# Side-chain changes in a nanobody directed at a homeodomain-only protein-like target

The target was a homeodomain-only protein-like sequence from Palaeoptera, possibly one domain of a longer protein. The site combined an extended loop with neighbouring helical surfaces, and the binder was a 125-residue nanobody (VHH).

Target sequence: MSSSSGSIQSMSPPNMSPQRNVIQITAEQWDALEAQFAKVKNPHPTDLVLLAAEIGLDESDVQAWYTQRIAAWRRSQGLTPYSGRVD

Starting nanobody: QVQLVESGGGSVQAGGSLRLSCAASGYTVIPPAMGWFRQAPGKEREGVAALYWLGDSTYYADSVKGRFTVSLDNAKNTVYLQMNSLKPEDTALYYCAAVFSISPNARRPEDFSYWGQGTQVTVSA

Modelled complex:
């Protein structure tokens, strides 16, 4: 069942390396993500699912974005890498 | 309708320095992937440096490592390329490029969606 593999085996087939997959989004999708981040730094997972559906992105892509965006924001704040420590 | 405008090019003697600027507009925050490319006459456009995710990580071509530094001024929506120890082989038309991407791996010209018109850098011996 080749179609039954729900996830890419990132280590098994070397020619399936994720480094070749640049995941582009639109400027409008980016603006929507940034607007939501401006309002809520630590959103509930349900809010991310709703946002993803609203703007037409996969939930996993929105979650990955949020994880990286929070990390970048924490670094820009100096020595406060945990927004969750203050919530 | 992202727009990119390069500036700061010019002529300099080998060993000199220049700082290129790329002012970006048409969005509220800077795109997550911005890069510098260059093209010498008769050659293909090649990647020079890239900055990802508000400067969280960077990439440099081997030919410029240790001499060039890419940086971000988020308040001005401007990306810089500081070029030190310039060599005649750095002579090229330098382009700023951007793409909205959720992964920090854009490096090739085909990975970028928006391009400036370029600024000329000429390094004489």

Numbering is sequential along each chain and follows no antibody scheme. The loop portion of the site comprised target R20 to T26 and L57, while the helices contributed A27, W30, D31, L33, E34, D61, W65, Q68, R69, A72 and R75.

All structures and binding effects were model predictions, and experiments might show otherwise. In each round, a script made one change to the reference, meaning the best design up to that point.

## Round 1: S101A

Binder S101, in CDR3, formed a hydrogen bond with the backbone of target I23. As a result of S101A, predicted affinity was gained, and the variant became the reference.

Alanine only grazed target V22 to I25, W30 and W65. In CDR1, binder T28, V29 and I30 made new contacts with target D31 and W30. The nanobody may have settled slightly differently, but the local contacts did not explain the gain.

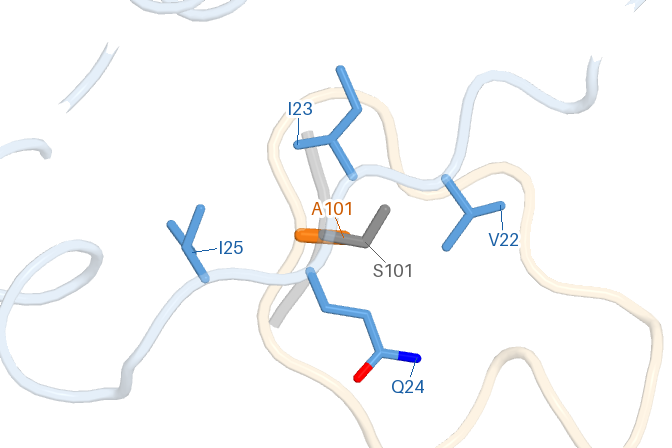
S101A beside target V22, I23, Q24 and I25, with the old side chain gray, the new one orange and target residues blue. Here and below, any dashes link polar atoms that lie close in one sampled model; only those that persist from model to model count as bonds in the text.

## Round 2: V29S

Binder V29, in CDR1, rested against target W30 and E34 and made backbone hydrogen bonds to W30 and D31. The V29S variant was predicted to be an improved binder and was carried forward.

Serine kept the backbone bond to target D31 and the contact with E34, gave up W30, and added a side-chain hydrogen bond to D31, while binder T28 lost its own. A small hydroxyl probably suited this acidic patch better than a branched hydrocarbon.

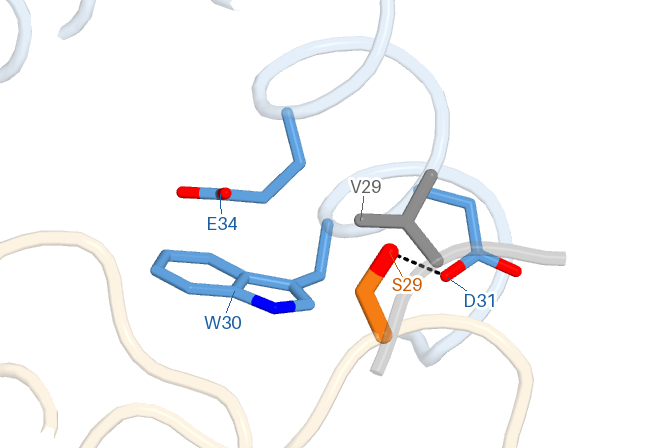
V29S with target W30, D31 and E34.

## Round 3: A101S

Binder A101 lay in light contact with target V22 to I25 and W30. Incorporating A101S, a return to the original residue, left predicted affinity essentially unaltered, so alanine stayed.

The hydrogen bond to the target I23 backbone reappeared without evident benefit. Alanine's earlier advantage therefore seemed to depend on the surrounding sequence.

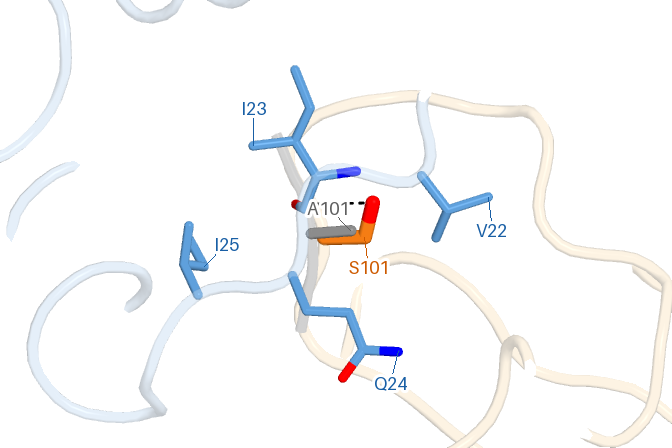
A101S alongside target V22, I23, Q24 and I25.

## Round 4: S113T

Binder S113, in CDR3, was hydrogen-bonded to target Q24. When S113T was introduced, modelled binding held steady, and the reference was retained.

Threonine lost the bond and merely brushed target Q24. The bond probably contributed little, as is common where water can substitute for a polar partner.

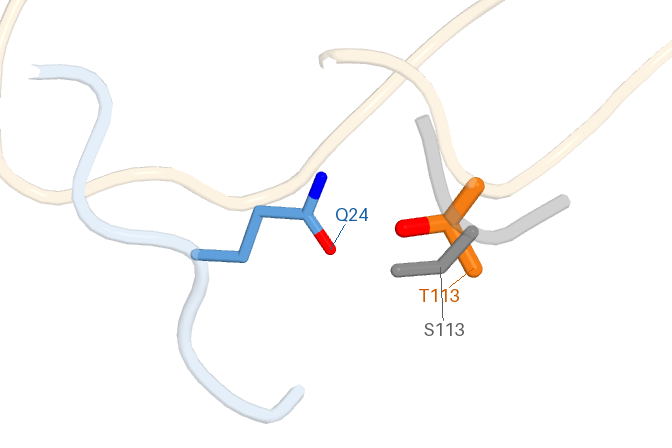
S113T next to target Q24.

## Round 5: D111N

Binder D111, in CDR3, lay against target V22 and made a backbone hydrogen bond to Q24. Versus the reference, D111N was predicted to bind about equally well and was not adopted.

Asparagine, similar in shape but neutral, preserved both interactions. This suggested that the negative charge was dispensable.

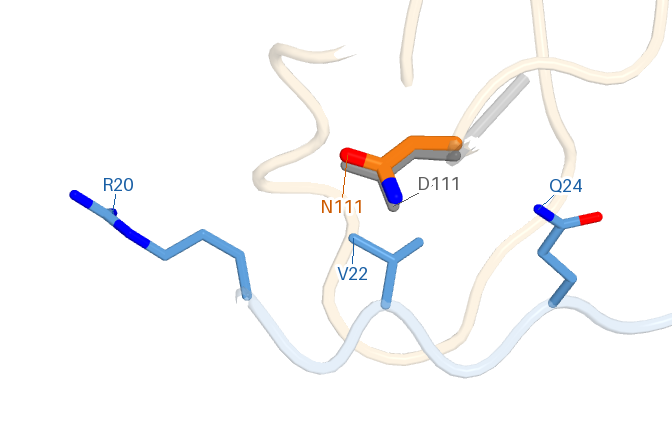
D111N with target R20, V22 and Q24.

## Round 6: V99L

Binder V99, in CDR3, sat against target Q24. Swapping in V99L gave a weaker predicted binder, and valine was kept.

Leucine reached target V22 as well as Q24, and new hydrogen bonds to target D31 and Q68 appeared elsewhere. These added contacts did not account for the loss. The longer side chain may have disturbed the way CDR3 lay along the target loop.

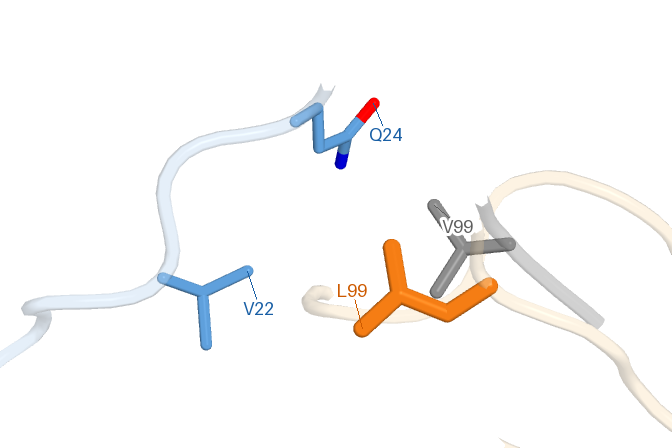
V99L near target V22 and Q24.

## Round 7: I102S

Binder I102, in CDR3, paired its backbone with that of target I23 and nestled among I23, I25, D61 and W65. With I102S, a large amount of predicted affinity was lost, and the change was discarded.

Serine maintained the backbone bond, but its packing was reduced to target W65. Binder W53 also lost W65, and CDR1 loosened from target W30 and E34. A small polar residue probably left a largely hydrophobic pocket unfilled, which backbone pairing could not offset.

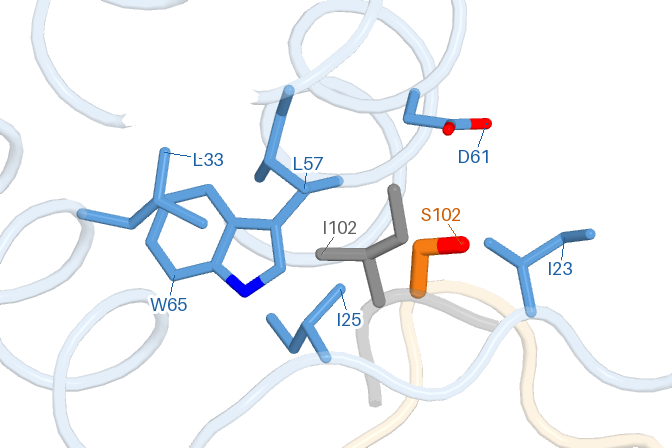
I102S among target I23, I25, L33, L57, D61 and W65.

## Round 8: S103D

Binder S103, in CDR3, had only marginal contact with target V22 and I23. The computed verdict on S103D was an impaired binder, so the reference stood.

Aspartate formed a salt bridge with target R20 and leaned on V22, but the pose shifted. Binder L54 gained contacts with target W30 and R69, whereas binder I30 and W53 lost W30 and binder T28 lost its packing against target D31. The new ion pair may have come at the cost of a better overall fit.

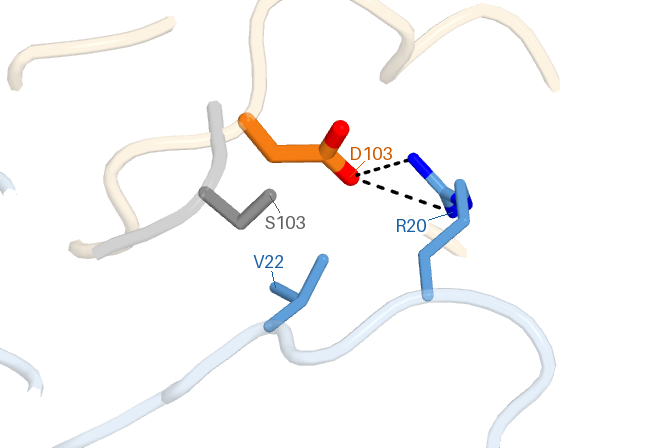
S103D with target R20 and V22, the old binder being laid onto the new pose.

## Round 9: T28S

Binder T28, in CDR1, rested on target D31. Incorporating T28S did not appreciably alter predicted affinity, and threonine remained.

Without the methyl group, the residue scarcely reached target D31. That packing was apparently of little value.

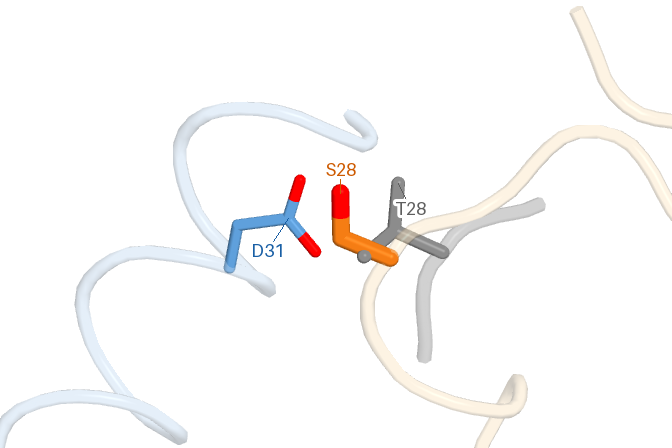
T28S beside target D31.

## Round 10: N105H

Binder N105, in CDR3, skimmed target R20 and V22. When N105H entered the reference, computed binding stayed level, and the change was not retained.

Histidine had only faint contact with target V22. Nearby, binder S103 gained a backbone bond with target I23, and binder P104 met target R20 and V22. This stretch of CDR3 seemed able to rearrange with little net effect.

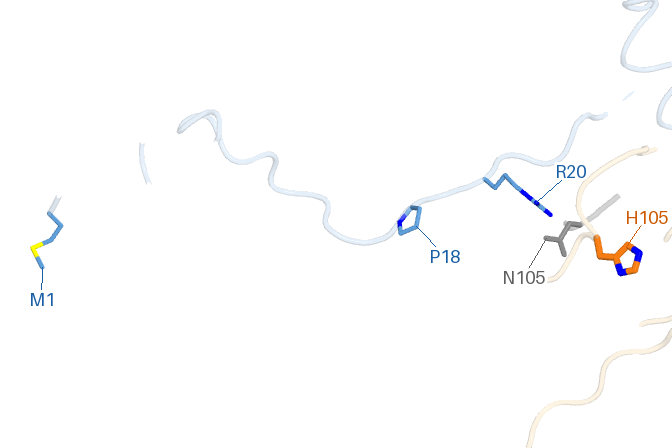
N105H with target M1, P18 and R20.

## Round 11: D56A

Binder D56, in CDR2, touched target A72 and formed a salt bridge with R75. Relative to the reference, D56A was expected to bind about as well, and aspartate was left in place.

Alanine kept the contact with target A72 but could not form the bridge. The attraction of that ion pair may have been roughly cancelled by the cost of displacing water from its charges.

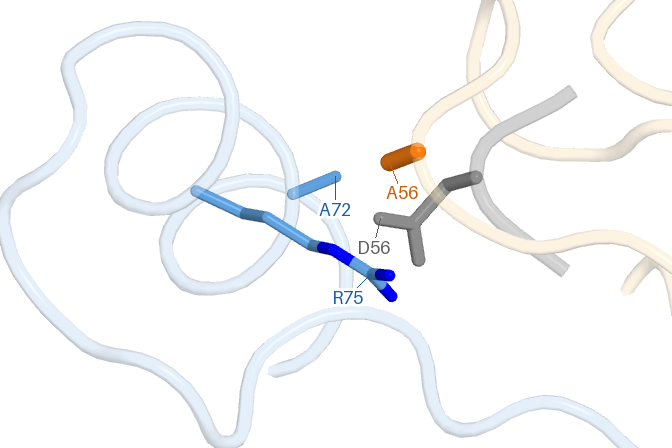
D56A near target A72 and R75.

## Round 12: A101F

Binder A101 lightly touched target V22 to I25 and W30. Swapping in A101F left the nanobody a weaker binder in the model, and the change was dropped.

Phenylalanine settled against target V22, while in CDR2 binder W53 lost target W65, and binder D56 exchanged packing on target A72 for R75. The ring was probably too bulky to fit without displacing other parts of the interface.

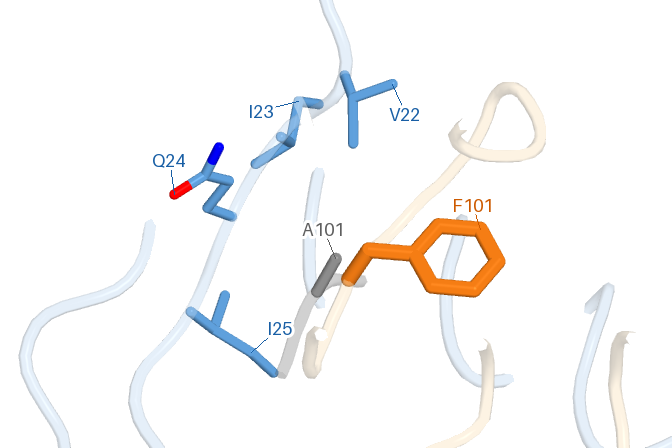
A101F alongside target V22, I23, Q24 and I25.

## Round 13: A101G

Binder A101, with its slight contacts along the target loop, was next changed to glycine. As a result of A101G, predicted affinity fell sharply, and alanine was again kept.

The model could not place this variant confidently, so its contacts could not be interpreted. Glycine may have made the backbone too flexible between binder F100 and I102, both of which paired with the target backbone. Together, the variants suggested a need for a side chain that was present but small.

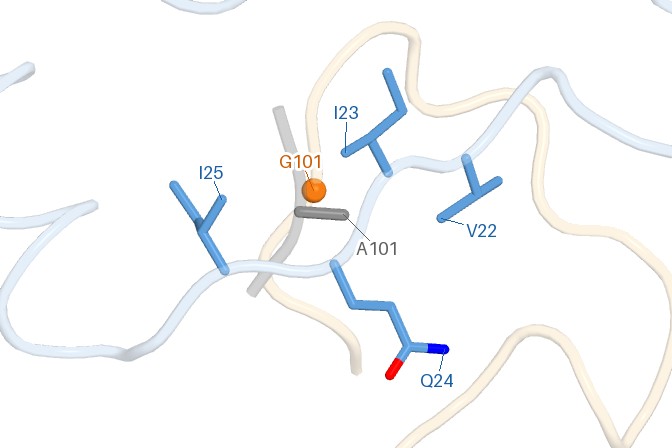
A101G with target V22, I23, Q24 and I25.

## Round 14: R108E

Binder R108, in CDR3, had no persistent contact with the target. The R108E variant was predicted to be an equivalent binder and was not carried forward.

Glutamate lay against target R20, which also gained a salt bridge with binder D111. Complementary charge brought no evident advantage, perhaps because this part of the target loop was mobile and exposed.

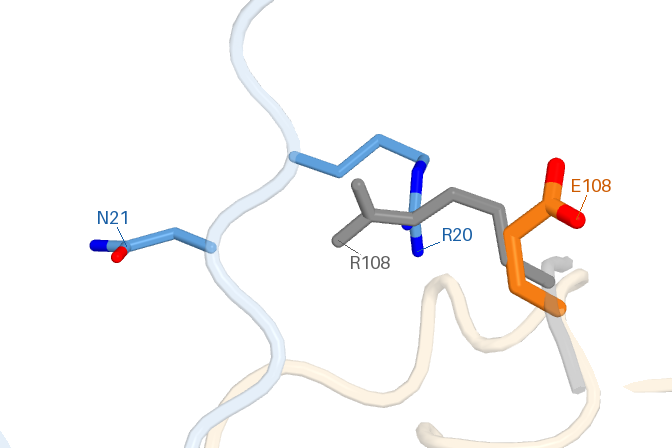
R108E near target R20 and N21.

## Round 15: F100M

Binder F100, in CDR3, paired its backbone with that of target I25 and lay against I25, T26, A27 and W30. Incorporating F100M greatly reduced predicted affinity, so phenylalanine was retained.

Methionine kept the backbone bond and the same neighbours, so contacts alone did not explain the loss. A flat, rigid ring probably fitted the surface beside target W30 better than a flexible chain.

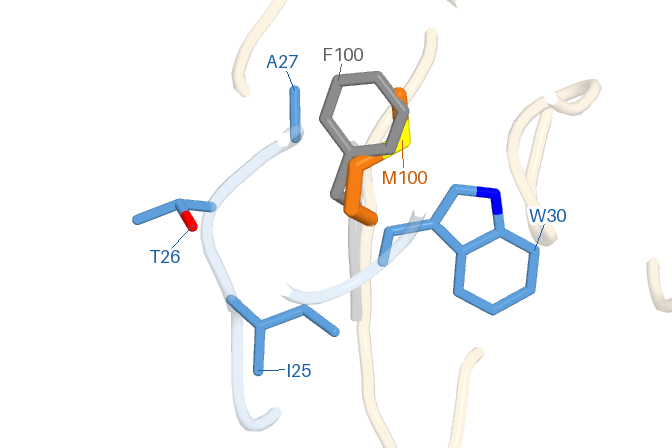
F100M among target I25, T26, A27 and W30.

## Round 16: I102L

Binder I102 occupied the pocket formed by target I23, I25, D61 and W65, with a backbone bond to I23. When I102L was introduced, predicted binding improved, and the variant became the reference.

Leucine retained all these interactions, although binder W53 lost contact with target W30. The contacts gave no direct explanation. Given the result with serine, the pocket probably required hydrophobic bulk, and leucine's branching, farther from the backbone, may have matched its shape better.

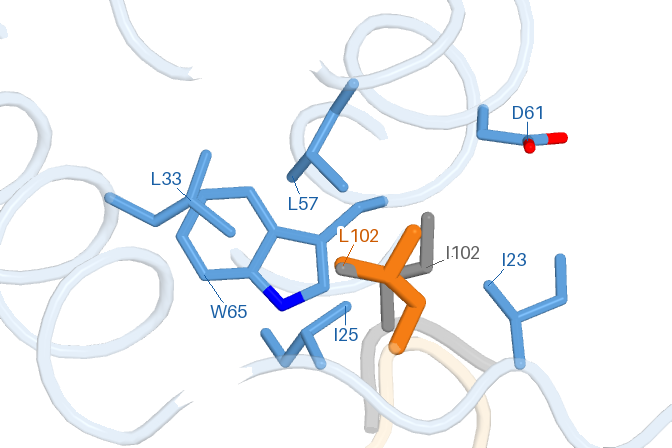
I102L among target I23, I25, L33, L57, D61 and W65.

## Round 17: P32F

Binder P32, in CDR1, rested against target W30. Versus the reference, P32F was predicted to bind worse, and proline was kept.

Phenylalanine also met target W30, and binder W53 regained that contact, but binder T28 lost its packing against target D31. The larger ring, or the loss of proline's backbone restraint, may have unsettled CDR1.

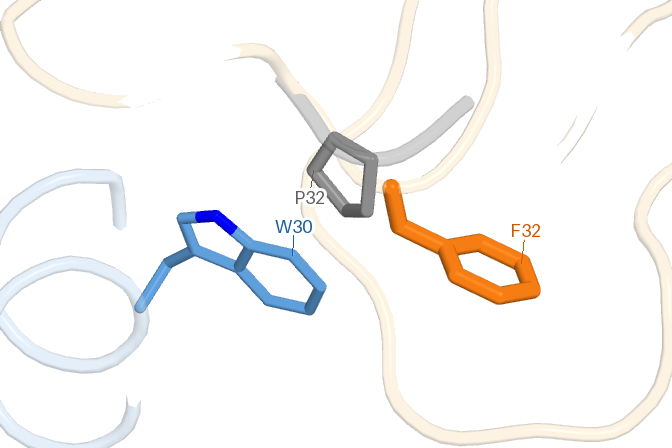
P32F beside target W30.

## Final design

The best design carried V29S, S101A and I102L. It was predicted to bind far better than the starting nanobody, with moderate confidence in the modelled interface.

Final nanobody: QVQLVESGGGSVQAGGSLRLSCAASGYTSIPPAMGWFRQAPGKEREGVAALYWLGDSTYYADSVKGRFTVSLDNAKNTVYLQMNSLKPEDTALYYCAAVFALSPNARRPEDFSYWGQGTQVTVSA

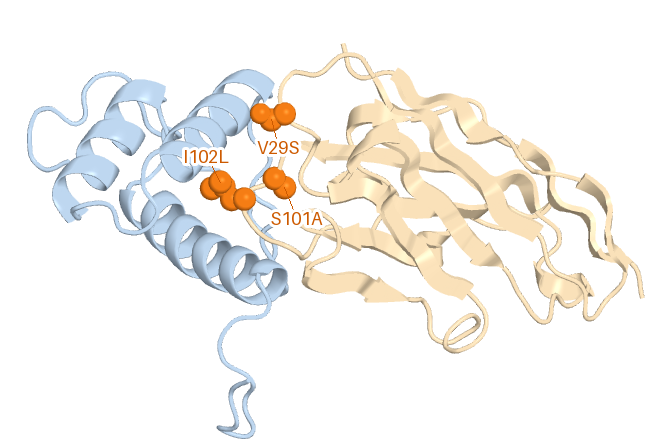
The final complex, with the target pale blue, the binder pale orange and side chains differing from the start as orange spheres.

## What the predictions favored

The interface appeared to rest on binder positions 100 to 102, which ran along the target loop with backbone bonds to I25 and I23. The predictions favored aromatic phenylalanine at 100 beside target W30, small alanine or serine at 101, and an aliphatic residue, preferably leucine, at 102 in the pocket by target I23, I25 and W65. They also favored binder serine at 29 facing target D31 and E34, and the compact binder residues P32 and V99. Binder W53 lay against target W65, Q68, R69 and A72 but was never varied.

The most damaging changes in the model were methionine at binder position 100, glycine at 101 and serine at 102. Added bulk at 32, 99 or 101 and aspartate at 103 were also disfavored. The substitutions tried at binder positions 28, 56, 105, 108, 111 and 113 made little difference. Overall, the predictions favored a close fit at the hydrophobic centre of the site over added salt bridges around it.